# Mutating a nanobody against a thymidylate kinase-like protein

The target is a bacterial thymidylate kinase-like domain-containing protein.

Target sequence: MRYSHVILEGKPTTGKTEVSNLLKIFFPSQIVVLPELTTVLVREHRLNILKHRNRLTDLLAEAVPRRSLEVAEILASRGDVTVFEESHMGVHWAYSKVLEDTYFLDHYDRVISKRLPEPDLFMRLDMPVELSVKRQVARATKDVEVSGQLISDMFENLNAWHAAQGHKNLLVVDTNRAPNLVIADIMQLLDLEYRGLEP

Starting nanobody sequence: QVQLQESGGGLVQAGGSLRLSCAASGTISNFKYSGWYRQAPGKQREWVAGILDYGFTAYADFVKGRFTISRDNAKNTVFLQMNSLKPEDTAVYYCNRAKKPSQLRRRPWGKGTQVTVSS

Every structure and binding outcome here is computed rather than measured.

## L52I and F56I

In the binder's CDR2, Leu52 rests against target Pro65, Ser68 and Leu69, while Phe56 covers target Glu62, Pro65, Arg66 and Leu69. With both changed to isoleucine, predicted affinity falls far below that of the starting design.

Ile52 loses Ser68, and Ile56 keeps only Pro65. Isoleucine probably cannot cover this helix as a broad ring does, although either mutation could cause the loss.

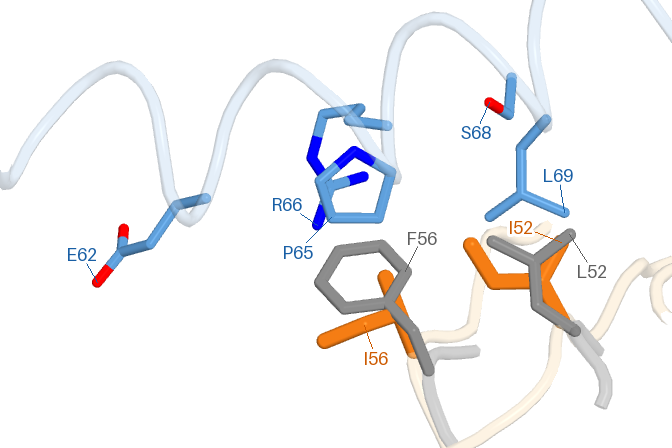
L52I and F56I beside target Glu62, Pro65, Arg66, Ser68 and Leu69, with old side chains gray, new ones orange and target residues blue. In every panel, a dashed line is a polar contact in that particular model; some don't hold up in repeat predictions, and the text doesn't count them.

## K100M and R105W

In CDR3, Lys100 forms a salt bridge with target Asp120. Binder Arg105 lies against target Ser4, Leu75 and Gly79 and hydrogen-bonds to the backbone of Arg78, Gly79 and Val81. The pair of mutations impairs predicted binding.

Met100 trades the salt bridge for contact with target Glu118. Trp105 keeps Gly79 contact and hydrogen-bonds to Ser4 and, backbone to backbone, Leu75. The lost charge pair or arginine's lost bonds to the target loop may explain the decline.

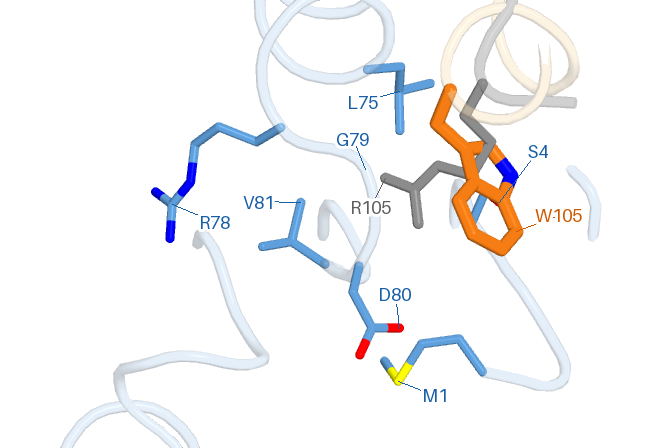
R105W with target Ser4, Leu75 and the loop from Arg78 to Val81.

## T57A

Thr57 in CDR2 only grazes target Leu69. The binder with T57A is a comparable hit to the starting design in the model. Alanine sits just as loosely there, suggesting that threonine's hydroxyl adds little.

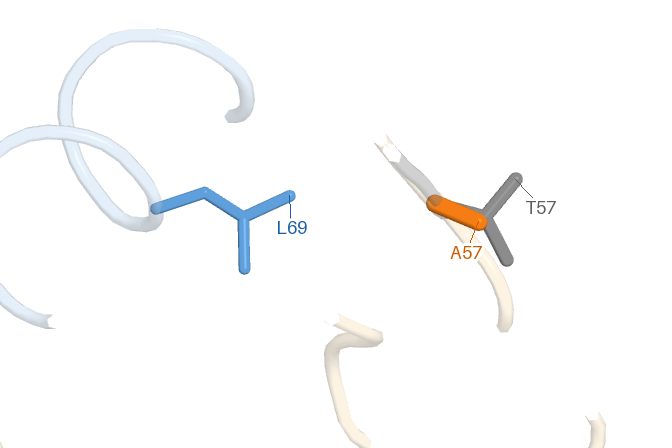
T57A near target Leu69.

## L52I and Y54W

Binder Leu52 contacts target Pro65, Ser68 and Leu69, and its CDR2 neighbor Tyr54 leans on target Pro65 and Arg115. This mutant's predicted binding underperforms the starting design by a wide margin.

Trp54 keeps tyrosine's partners, but Ile52 again loses Ser68. Binder Lys32 also loses its salt bridge to target Glu118, and binder Arg105 its packing against target Gly79. Both L52I mutants fare badly, hinting that branching near the backbone fits poorly here, though L52I is never tested alone.

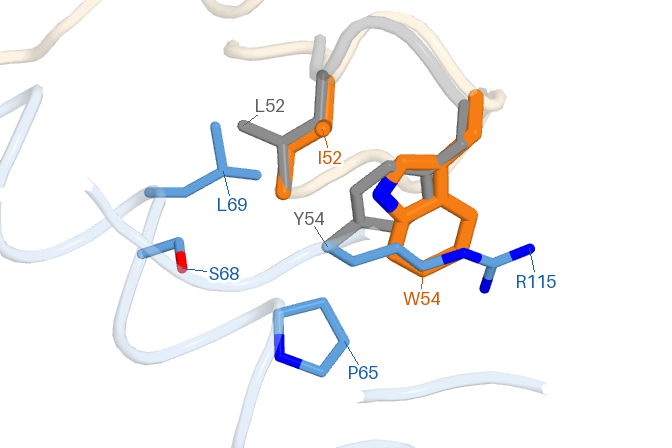
L52I and Y54W with target Pro65, Ser68, Leu69 and Arg115.

## Y54D and R105F

These mutations replace binder Tyr54, which touches target Pro65 and Arg115, and binder Arg105, which grips the target loop around Gly79. In silico, affinity is on par with the starting design.

Asp54 forms a salt bridge with Arg115, which binder Leu52 and Phe56 now also touch. Binder Lys32 exchanges its bridge to target Glu118 for a hydrogen bond to the target Lys114 backbone. Phe105 retains only packing against Gly79. A gain at position 54 may be offsetting a loss at 105.

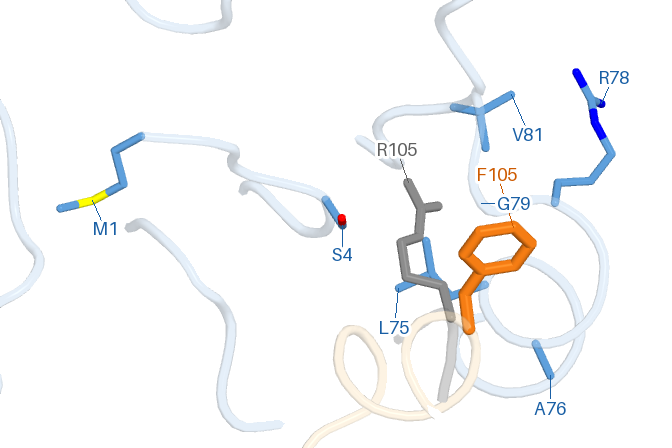
R105F with target Ser4, Leu75, Arg78, Gly79 and Val81.

## T57S and R106T

Binder Thr57 brushes target Leu69, and Arg106 in CDR3 hardly reaches target Ser4. Changing both does not move predicted binding. Ser57 stays marginal and Thr106 has no stable partner, so both positions appear peripheral.

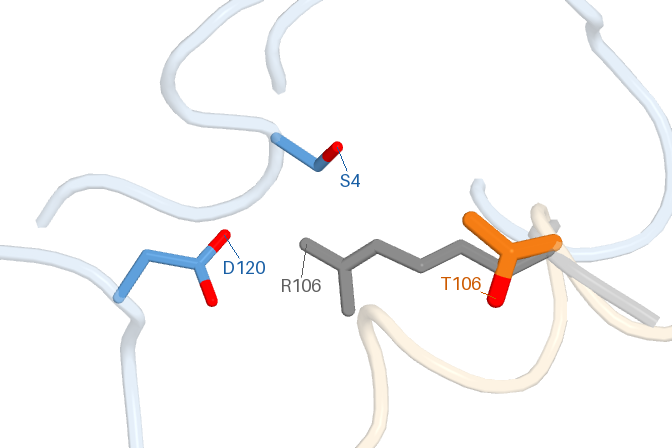
R106T near target Ser4 and Asp120.

## L52Y and Y54F

Binder Leu52 sits on target Pro65, Ser68 and Leu69, and binder Tyr54 on target Pro65 and Arg115. The double mutant is predicted to be a far weaker hit than the starting design.

The model cannot place this binder reliably, so contacts offer no explanation. One possibility is that tyrosine is too bulky for the space leucine fills.

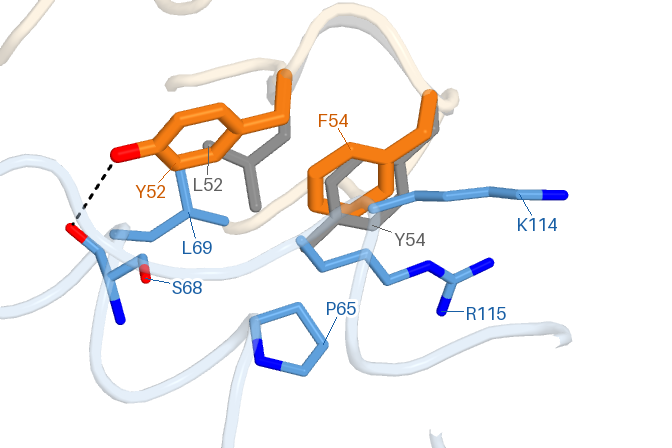
L52Y and Y54F with target Pro65, Ser68, Leu69, Lys114 and Arg115.

## G50S

Gly50 in CDR2 makes only glancing contact with target Leu69. The G50S mutant's computed binding parallels the starting design. Serine does settle against Leu69, which shows that an added contact need not bring a predicted gain.

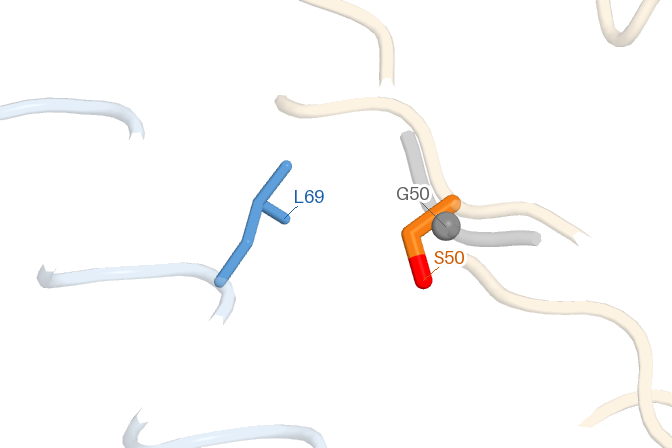
G50S beside target Leu69.

## T57D

This mutation puts a negative charge where binder Thr57 skims target Leu69. Modelled affinity is level with the starting design. Asp57 remains at the fringe, which probably explains why alanine, serine and aspartate are all tolerated.

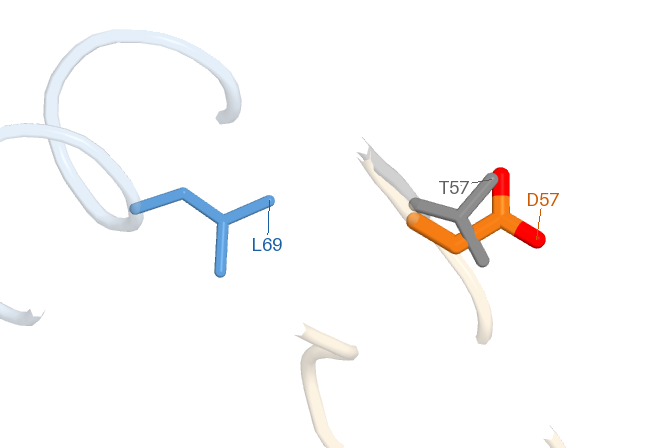
T57D near target Leu69.

## Y33W and Y54H

Tyr33 in CDR1 rests on target Leu69 and Ala72, while binder Tyr54 meets target Pro65 and Arg115. Together the mutations weaken predicted binding.

Trp33 keeps only Ala72, and His54 leaves Pro65 but hydrogen-bonds to Arg115. Binder Lys100 and Ser102 both lose their bonds to target Asp120. The larger ring at 33 may disturb CDR3, but the two mutations cannot be separated.

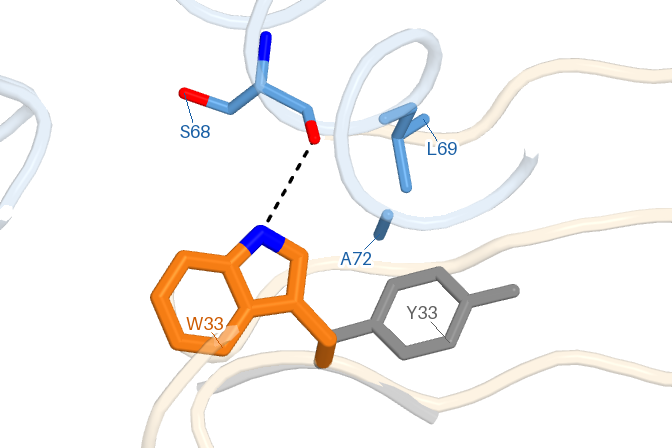
Y33W with target Ser68, Leu69 and Ala72.

## Y54A and R105W

Binder Tyr54 supplies packing against target Pro65 and Arg115, and binder Arg105 supplies hydrogen bonds to the target backbone at Arg78, Gly79 and Val81. This mutant is a much weaker predicted hit than the starting design, which is still the best design so far.

Ala54 scarcely reaches target Lys114 and Arg115. Trp105 bonds to target Ser4 and touches Gly79 but lacks arginine's bonds to the loop. Unlike aspartate, alanine at 54 presumably offers nothing in compensation.

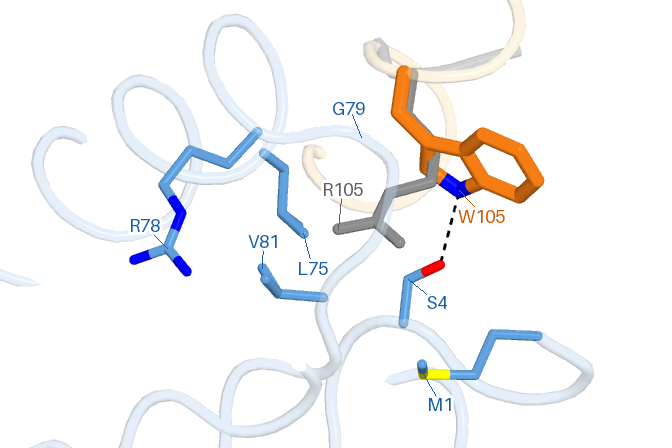
R105W with target Ser4, Leu75, Arg78, Gly79 and Val81.

## L104M

Leu104 in CDR3 lies over Ala72 and Ala76 on the target helix. The L104M mutant outperforms the starting design in predicted binding and is carried forward as the best design so far.

Met104 touches the same alanines, and binder Arg105 loses its packing against target Ser4, so the contacts do not explain the gain. Flexible, unbranched methionine may fit this shallow nonpolar surface more closely.

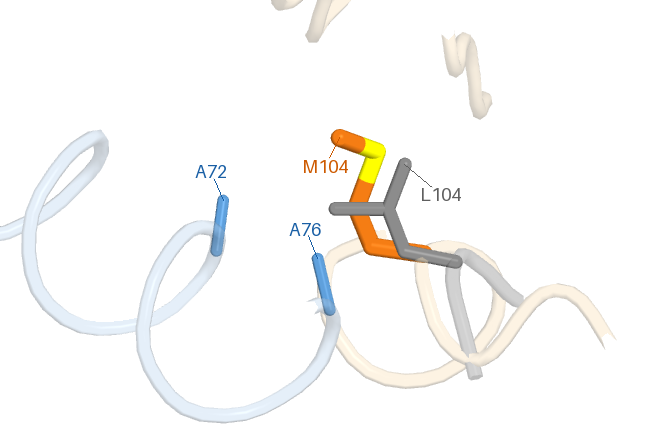
L104M against target Ala72 and Ala76.

## Y33H and S102T

In the L104M design, binder Tyr33 touches target Ser68 and Ala72, and Ser102 in CDR3 hydrogen-bonds to target Asp120. In silico, this mutant's affinity declines relative to the best design so far.

His33 keeps both partners, while Thr102 gives up Asp120 to lie against target Ser4 and His5. Binder Lys100 also loses Asp120, and binder Pro101 gains target Ala72. The new packing may not repay the lost polar bonds, or the smaller ring at 33 may fit less well.

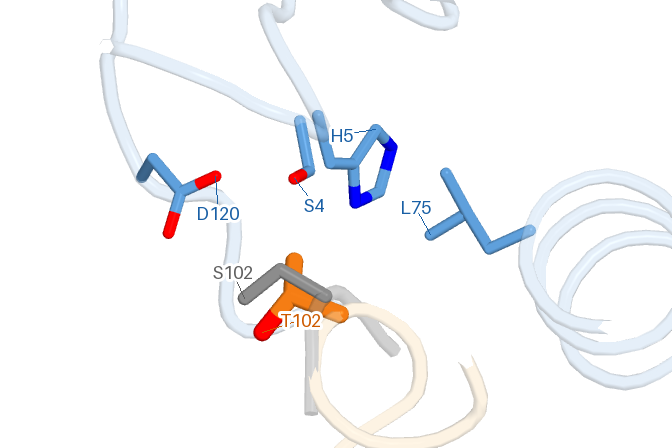
S102T with target Ser4, His5, Leu75 and Asp120.

## P101H

Pro101 in CDR3 nestles against target His5 and Val71. P101H leaves predicted binding about where the L104M design has it, and is not kept.

His101 contacts target Ser68, Val71 and Ala72 and hydrogen-bonds to the Ser68 backbone. Binder Arg105 regains target Ser4 but loses its bond to target Arg78, and binder Lys100 loses its salt bridge. Gains and losses plausibly cancel.

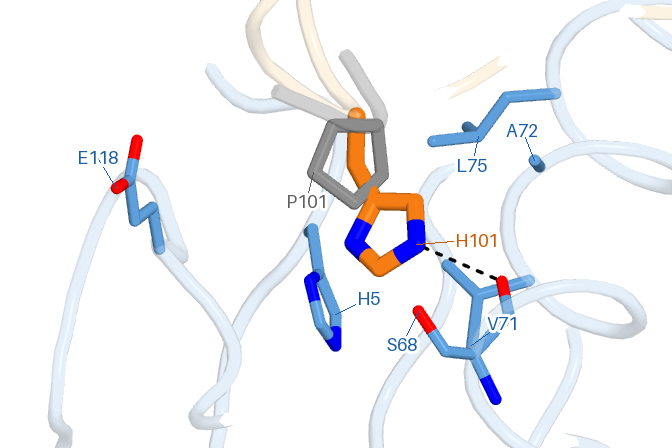
P101H with target His5, Ser68, Val71 and Ala72.

## Y54D and P101S

Binder Tyr54 contacts target Pro65 and Arg115, and binder Pro101 contacts target His5 and Val71. The binder with both mutations is a stronger predicted hit than the L104M design, and both are kept.

Asp54 again pairs with Arg115. Ser101 touches target Ala72 and hydrogen-bonds to target Glu118 through both its side chain and its backbone, neither of which can donate a hydrogen bond in proline. Binder Tyr33 also bonds to Glu118, while binder Lys32 packs against it and bonds to the target Leu116 backbone.

This network seems to outweigh the lost bonds to target Asp120 and binder Leu52's lost contact with target Ser68. Neither mutation is tested alone, so the credit belongs to the pair.

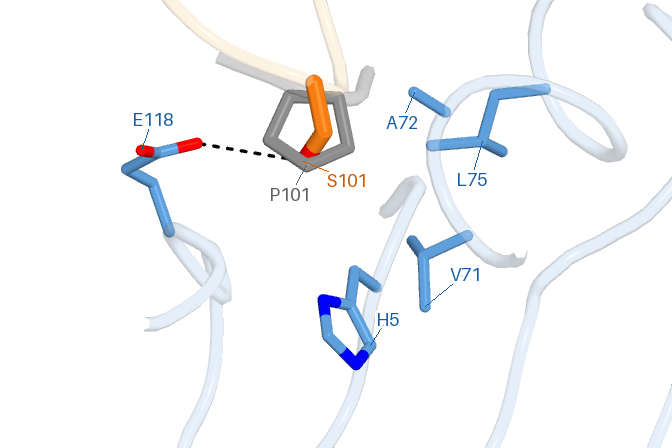
P101S with target His5, Val71, Ala72 and Glu118.

## The design with Y54D, P101S and L104M

The best design overall carries these three mutations. Its modelled interface is confident, and its predicted binding is far better than that of the starting nanobody.

Final sequence: QVQLQESGGGLVQAGGSLRLSCAASGTISNFKYSGWYRQAPGKQREWVAGILDDGFTAYADFVKGRFTISRDNAKNTVFLQMNSLKPEDTAVYYCNRAKKSSQMRRRPWGKGTQVTVSS

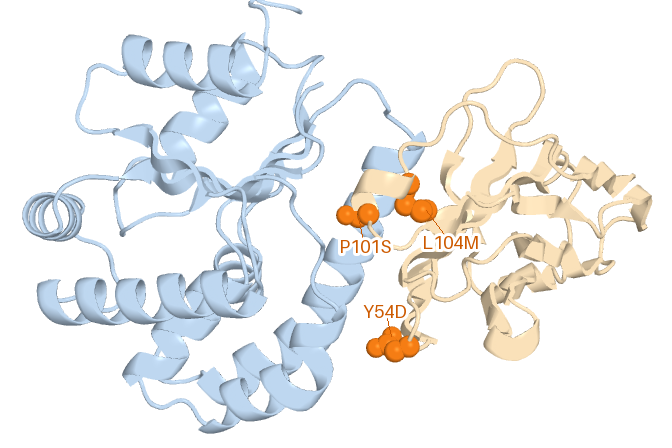
The final complex, with the target pale blue, the binder pale orange and Y54D, P101S and L104M as orange spheres.

## What the predictions favor

Along the target helix from Glu62 to Ala76, the predictions favor well-fitted hydrophobic side chains. Binder Leu52 and Phe56 cover target Pro65 and Leu69, and binder Met104 covers target Ala72 and Ala76. Framework residues Tyr37, Trp47 and Trp109 extend this packing.

Beside the helix, they favor complementary polar groups: binder Asp54 for target Arg115, and binder Lys32, Tyr33 and Ser101 around target Glu118. Binder Arg105 suits the target backbone at Gly79 and Val81. Bonds to target Asp120 appear dispensable when the Glu118 network forms.

The mutations tried at binder positions 50, 57 and 106 make little difference. Those to avoid, all judged from double mutants, are isoleucine or tyrosine at 52, isoleucine at 56, tryptophan or histidine at 33, and tryptophan at 105.